Worked Example: A Two-Helix Minibinder for Carboxymuconolactone Decarboxylase

The target is carboxymuconolactone decarboxylase from Deinococcus, and the sequence used here may be a single domain of it. The binder is a minibinder of 67 residues.

Target sequence: MTDTPNARHTIFGDQHDRILERLARLDPDLATYIRDFAYDTIYDRPGLDLKTKELIACALLTSLGSPPELRTHLRGARRAGATDQDIRETLLLCIPYLGFPRVVAALAHLQDMTE

Starting design: SMTPAQQATDIQFLSQMYMIALRLIDYDVRAEQFAGSEKGERAAELFEETLEEMKELVKEYKAFLAQ

The two are predicted to dock like this:
């Protein structure tokens, strides 16, 4: 069976094994709770491709004030095949709804992680 | 089985755990990216603080499940 990147591996990236191991040492059931809820129930649904889901997540986190979690999804969007232009256009679309300052904060995250 | 109210509480716990996990990933990436600098040390501190937040949330969640 050829493994297609799933949402968990795309979002966690190079940190996949290390973070899951740290969470398992904290509590052996914790990785399962997160995996089953977020990834098996929602992210693995077939209706939208992972790139689209990641771009939506980026827009939602921008609306929440661009917390550190936004960078995790910006990286995940790239891994799911979004170009930097795709991500930039997604964030710019938020301006009519969120205003310039909130979107500028999100674009700053994108520039920071590119460096 | 859970009542609708219990299901809503369950989802709230799981959503919080998910969001904290996303923060842990970011702080871990930054601690490595900026290792050896003050920025990297701050990211590592935030990682450990966030891990303690997760530890308390898991404890509360398991208490909820045991009801």
């Amino acid at each position: 069976m050829t493994d297609t990147p799933n949402a968990r591996h795309t979002i966690f990236g190079d940190q996949h094994d290390r973070i899951l191991e740290r969470l398992a040492r904290l509590d052996p059931d914790l990785a399962t709770y997160i995996r089953d809820f977020a990834y098996d129930t929602i992210y693995d649904r077939p209706g939208l491709d992972l790139k689209t889901k990641e771009l939506i997540a980026c827009a939602l986190l921008t609306s929440l004030g661009s917390p550190p979690e936004l960078r995790t999804h910006l990286r995940g969007a790239r891994r799911a095949g979004a170009t930097d232009q795709d991500i930039r256009e997604t964030l710019l679309l938020c301006i009519p709804y969120l205003g310039f300052p909130r979107v500028v904060a999100a674009l700053a995250h994108l520039q920071d992680m590119t460096e | 089985s859970m009542t609708p109210a219990q299901q809503a509480t369950d989802i709230q716990f799981l959503s919080q755990m998910y969001m904290i996990a996303l923060r842990l990933i970011d702080y871990d990436v930054r601690a490595e990216q900026f290792a050896g600098s003050e920025k990297g040390e701050r990211a590592a501190e935030l990682f450990e603080e966030t891990l303690e937040e997760m530890k308390e949330l898991v404890k509360e969640y398991k208490a909820f499940l045991a009801q």

Two binder helices lay against a largely helical surface of the target. In helix 1, L14, S15 and M17 met the target's greasy Y33 and F37, Y18 reached A38, Y39 and H73, and L22 sat over E69, T72 and H73. Further along, D26 formed salt bridges with the target's R71 and R75. In helix 2, L51, M54 and V58 covered a patch built around the target's L26 and L30, while K62 paired with the target's acidic D27 and D29. The site therefore mixes oily ground with charged residues of both signs, and a swap can succeed or fail on either account.

Every structure here is a computed model, and every verdict on binding comes from a predicted interface score, not from an experiment. In each round, one or more swaps were made in the parent sequence, meaning the best design so far, and the result was compared with that parent.

The first round tested K55E in helix 2, replacing a positive side chain with a negative one. Computed against the parent sequence, K55E came out positive for binding, and it was carried forward. Both lysine and glutamate rested against the target's L26, and neighboring M54 gained a contact with the target's L23. These contacts don't clearly explain the gain.

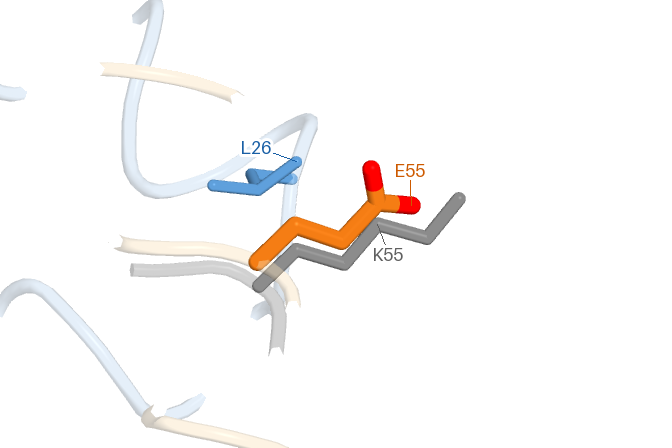
Close-up of K55E beside the target's L26, with the old side chain in gray, the new one in orange and the target in blue. Each close-up shows one of several predicted models, with close polar atoms joined by dashes; the discussion ignores those that don't recur across predictions.

The next round tested L22D in helix 1. When L22D was introduced into the parent sequence, predicted binding to the target was weakened, so the parent stayed as it was. L22 had lain against the target's E69, T72 and H73. D22 formed hydrogen bonds with the target's Y39 and H73, but its contact with T72's side chain was lost, as was the salt bridge from the binder's R23 to E69. In this setting, the new polar bonds probably did not repay those losses.

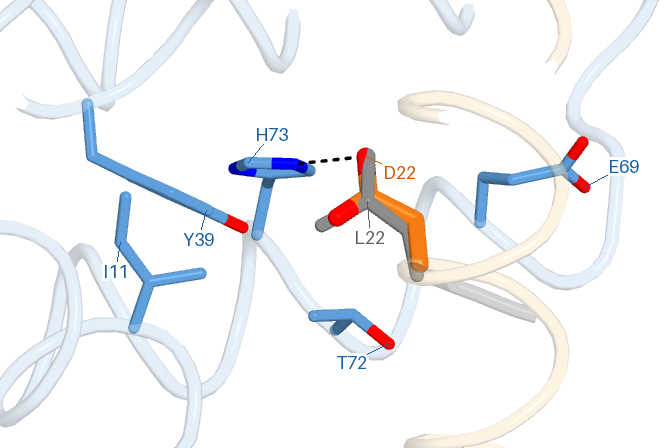
Close-up of L22D with the target's I11, Y39, E69, T72 and H73.

M19E put a negative charge in the middle of helix 1. The M19E variant showed poorer predicted binding and was set aside. M19 had touched the target's L61 and E69. E19 lost both contacts and left its charge close to that of E69. Repulsion between the two acids is a likely reason, even though the binder's E32 gained a salt bridge with the target's R18.

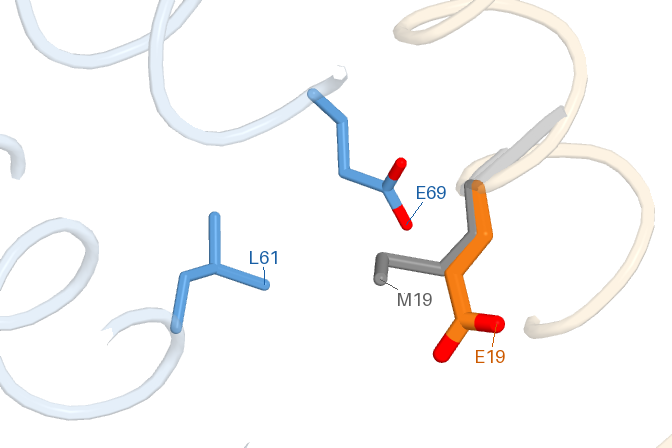
Close-up of M19E with the target's L61 and E69.

E32R reversed a charge near the end of helix 1. Basically, E32R pushed predicted binding downward, and the parent sequence was kept. E32 had formed a hydrogen bond with the target's Q15, whereas R32 lay against the target's R18, positive beside positive. That clash of charge probably hurt. Salt bridges from the binder's R30 and K39 to the target's D112 also disappeared.

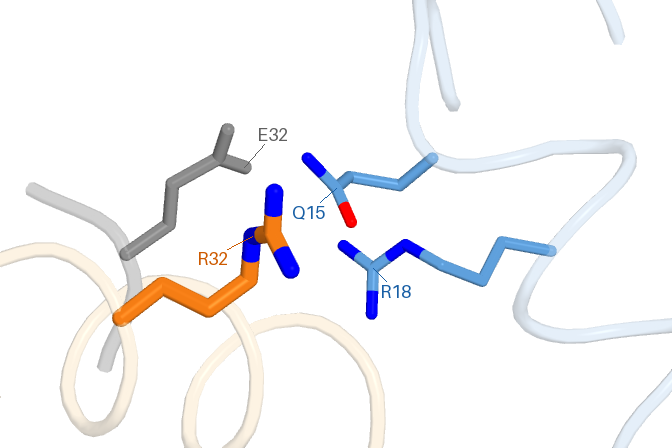
Close-up of E32R with the target's Q15 and R18.

L65K fell near the tail of helix 2, at the rim of the interface. Incorporating L65K was predicted to boost affinity, and K65 joined the parent sequence. L65 had only grazed the target's Y33, and K65 made no lasting contact at all. The salt bridges from R30 and K39 to D112 were missing here too, so the contacts do not account for the gain.

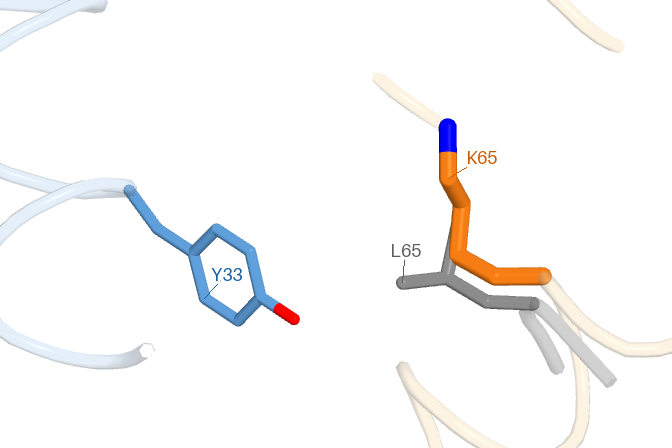
Close-up of L65K near the target's Y33.

Four swaps then came together: A21D, L22V and I25L in helix 1, and E55K in helix 2, which restored the original lysine. Computed against the parent sequence, the set was flat for binding, and it was not adopted. D21 gained hydrogen bonds with the target's H16 and Y39. V22, shorter than leucine, lost F12 and H73 but kept E69 and T72. L25 held its oily contacts and added H16, while K55 had a looser hold on L26 than E55 had. Gains and losses may have canceled, but the round cannot separate them.

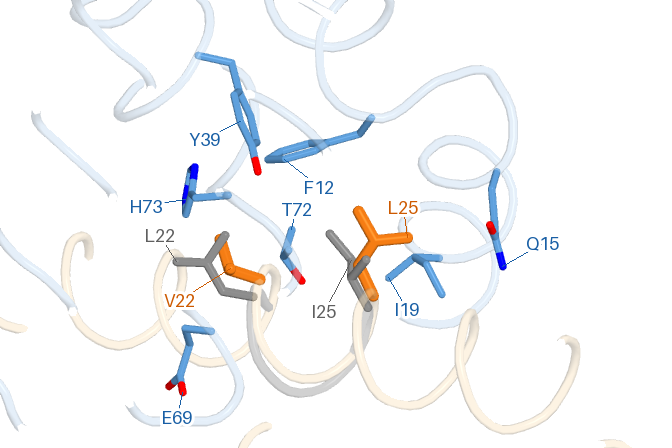
Close-up of L22V and I25L with the target's F12, Q15, I19, Y39, E69, T72 and H73.

L22D was tried again, now in a parent sequence that carried E55 and K65. When it was introduced, predicted binding to the target was weakened by a large margin, and L22 stayed. D22 again formed hydrogen bonds with the target's Y39 and H73, but leucine's contact with F12 was gone. In this setting, the loss of oily contact probably outweighed the polar gain.

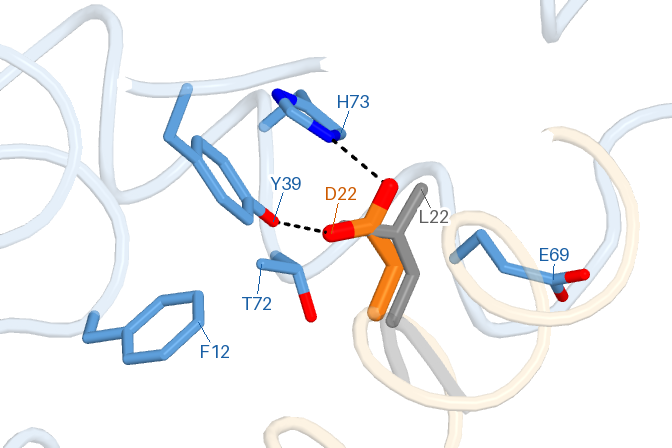
Close-up of L22D with the target's F12, Y39, E69, T72 and H73.

Y18I replaced an aromatic side chain that carries a hydroxyl with a purely oily one. The Y18I variant showed far poorer predicted binding, so Y18 remained. Tyrosine had touched the target's A38 and Y39 and formed a hydrogen bond with H73. I18 turned to I34, F37 and A38, losing Y39 and the hydrogen bond. The likely lesson is that grease alone could not replace a ring with a polar group.

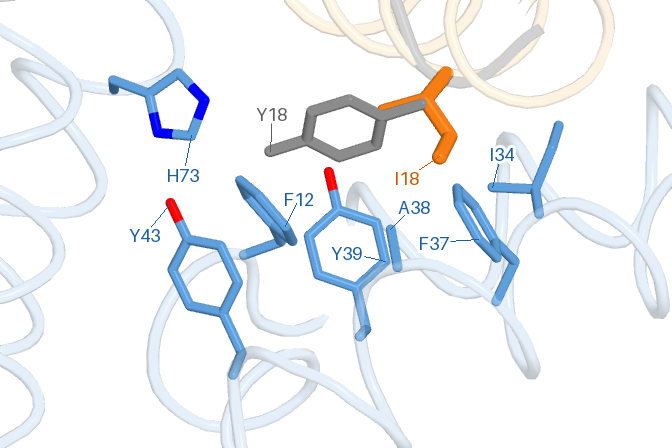
Close-up of Y18I with the target's F12, I34, F37, A38, Y39, Y43 and H73.

R23N, in helix 1, exchanged a long charged side chain for a short neutral one. Basically, R23N pushed predicted binding upward, and N23 entered the parent sequence. R23 had made a salt bridge with the target's E69 and lain against P68. N23 kept P68 and used its side chain to form a hydrogen bond with the backbone of E69. A compact polar group may suit this spot better than a long one, although Y18 also shifted toward the target's F12, I34 and F37.

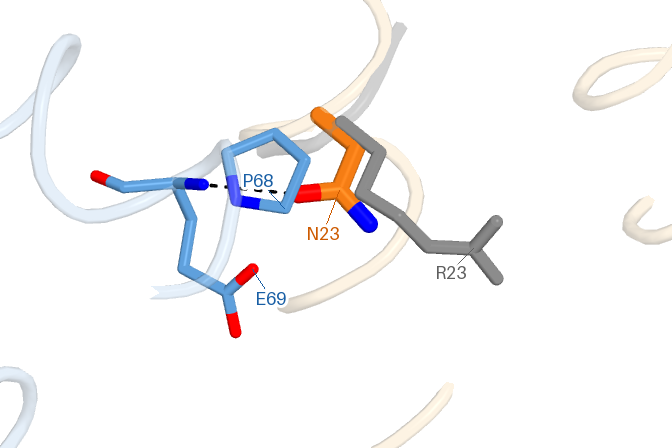
Close-up of R23N with the target's P68 and E69.

Another set of four followed, all in helix 1: I11T, Y18H, L22D and I25M. Incorporating them together was predicted to boost affinity, and all four were carried forward. T11 settled against the target's F37. H18 kept F37 and Y39 and formed a hydrogen bond with E69. D22 formed hydrogen bonds with Y39 and H73, though its charge lay close to that of E69. M25 still covered F12, Q15 and I19, and it reached H16. D22 had fared poorly alone in earlier parents, so its new surroundings may matter, but no single swap can claim the gain.

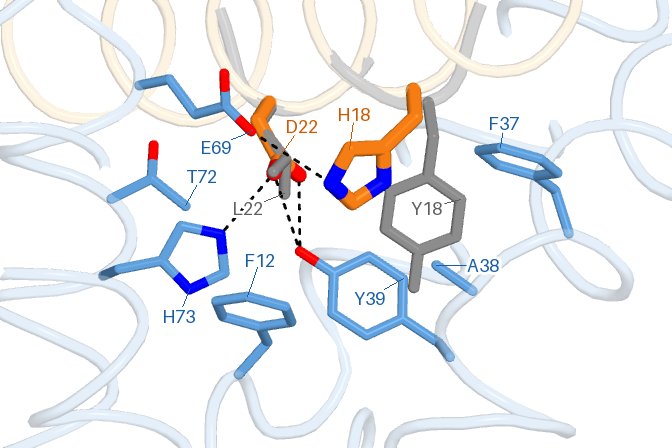
Close-up of L22D and Y18H with the target's F12, F37, A38, Y39, E69, T72 and H73.

K65L returned the tail of helix 2 to its original leucine. Computed against the parent sequence, K65L was positive for binding, and L65 was kept. It only brushed the target's Y33, where K65 had touched nothing steadily. M54 regained the target's L26, but L51 lost it, and H18 lost its hydrogen bond with E69. Since the opposite swap had also helped in an earlier parent, the contacts offer no firm reason.

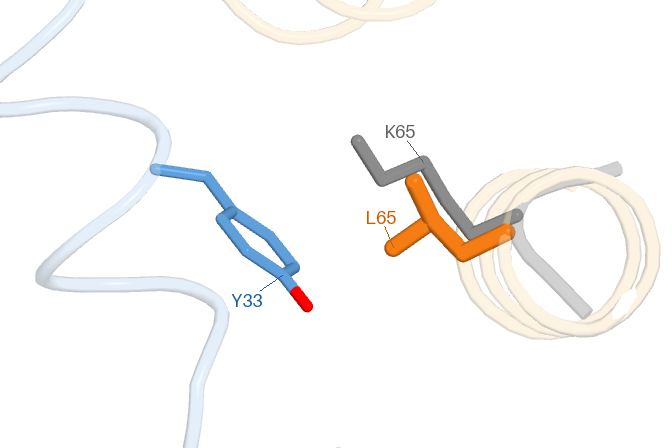
Close-up of K65L near the target's Y33.

N23V replaced the polar asparagine in helix 1 with an oily side chain of similar size. When N23V was introduced into the parent sequence, predicted binding to the target was weakened, and N23 stayed. V23 still touched the target's P68 and E69 but could not form the side-chain hydrogen bond with E69's backbone. Losing that bond is the likeliest cause.

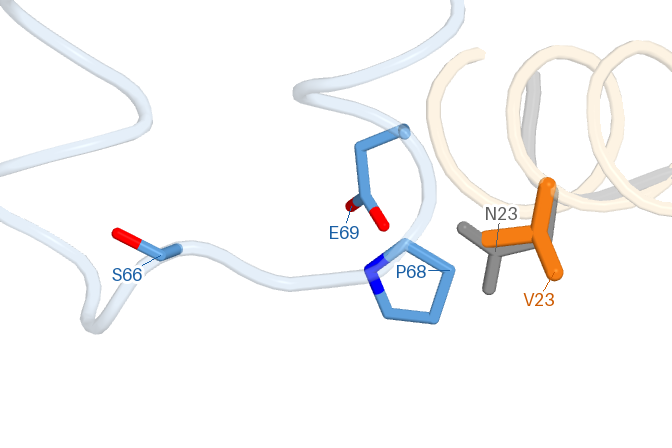
Close-up of N23V with the target's S66, P68 and E69.

M54R placed a positive charge in the oily stretch of helix 2. The M54R variant showed far poorer predicted binding and was rejected. M54 had nestled among the target's L23, L26 and L30. With R54, the model no longer settled on a trustworthy arrangement, so no new contacts can be read. A charged side chain probably suits that greasy patch badly.

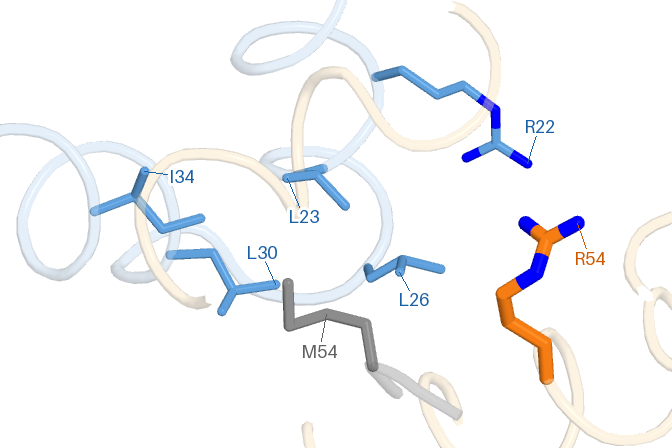
Close-up of M54R, laid onto the parent's pose, with the target's R22, L23, L26, L30 and I34.

D26V removed a negative charge from helix 1. Basically, D26V pushed predicted binding sharply downward, and D26 was retained. The aspartate had made salt bridges with the target's R71 and R75, and its backbone had bonded to T72. Here too the model gave no reliable placement. Valine cannot pair with the two arginines, which is the probable reason.

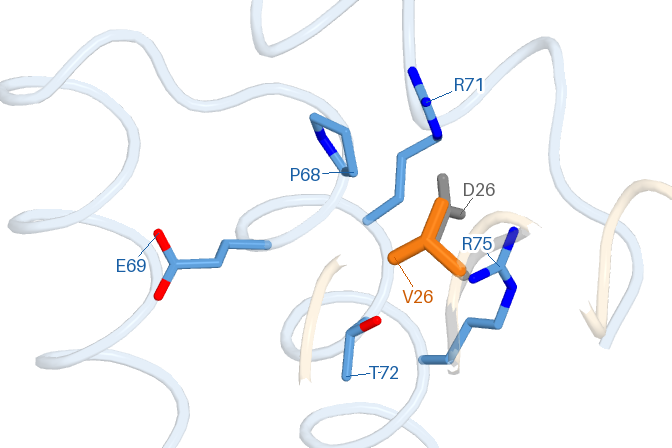
Close-up of D26V, laid onto the parent's pose, with the target's P68, E69, R71, T72 and R75.

V29F put a bulky ring in helix 1. Incorporating V29F was predicted to reduce affinity by a large margin, and V29 stayed. Both side chains touched the target's R75, but with F29 the binder's R30 lost its contact with R71. The ring may simply be too large here, though the contacts give only modest support for that.

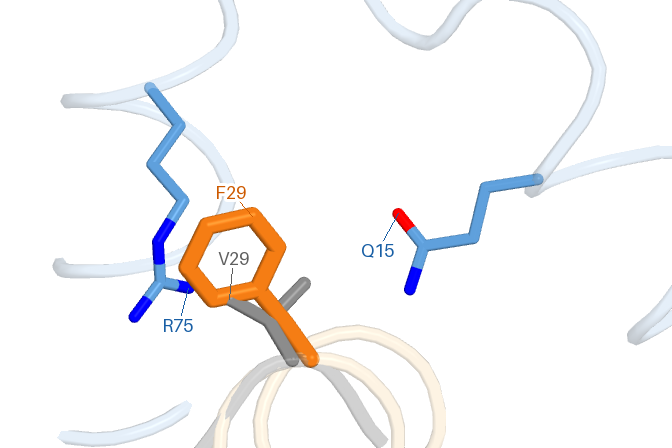
Close-up of V29F with the target's Q15 and R75.

V29A tested the same position with a smaller side chain. Computed against the parent sequence, V29A was flat for binding, and valine was kept. A29 still touched the target's R75, and M25 gained a contact with T72. Trimming the side chain seems to have cost little, which fits the idea that bulk, not a lack of grease, was the trouble with phenylalanine.

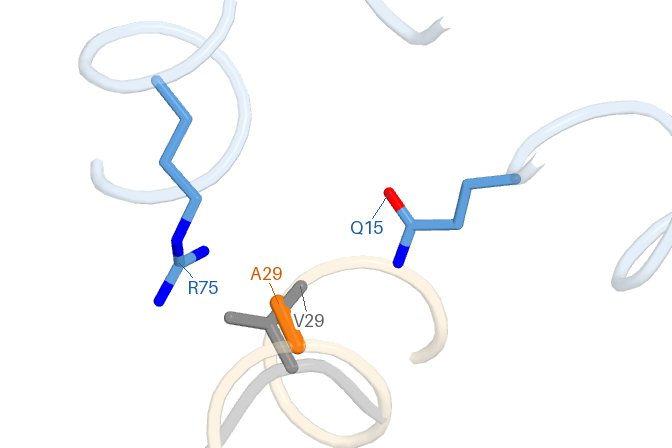
Close-up of V29A with the target's Q15 and R75.

The overall best was therefore the parent sequence as it stood after K65L. It differs from the starting design by I11T, Y18H, L22D, R23N, I25M and K55E, and its predicted binding is far better.

Final design: SMTPAQQATDTQFLSQMHMIADNLMDYDVRAEQFAGSEKGERAAELFEETLEEMEELVKEYKAFLAQ

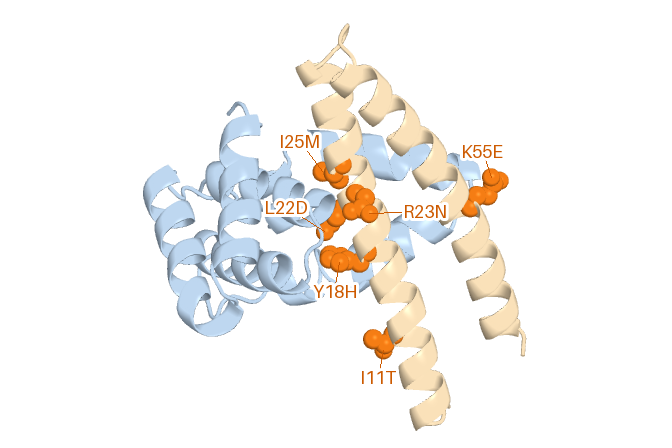
The whole final complex, with the target in pale blue, the binder in pale orange and the side chains that differ from the start as orange spheres.

Taken together, the predictions favor a binder that matches each part of this surface in kind. Oily side chains at L14 and M17 in helix 1, and at M54 and V58 in helix 2, cover the target's L26, L30, Y33 and F37. Of these, only M54 was tested, and a charge there was costly. An acid at position 26 is favored for pairing with R71 and R75, and K62, though untested, answers D27 and D29. Position 23 favors a short polar side chain that can reach the backbone of E69, over both a long charged one and an oily one. Position 18 favors an aromatic ring with a polar group: isoleucine did badly, while histidine did well, though only in company. Position 29 tolerates small side chains but not a large ring.

Like charges are best kept apart, with no acid at position 19 beside E69 and no base at position 32 beside R18. Some advice must stay tentative. Aspartate at position 22 was predicted to hurt alone but belonged to a set that helped, so it should be judged with its neighbors. Glutamate at position 55 helped at first, yet lysine returned without a net cost as part of a mixed set. Position 65 favored lysine in one parent and leucine in another, so neither is a rule.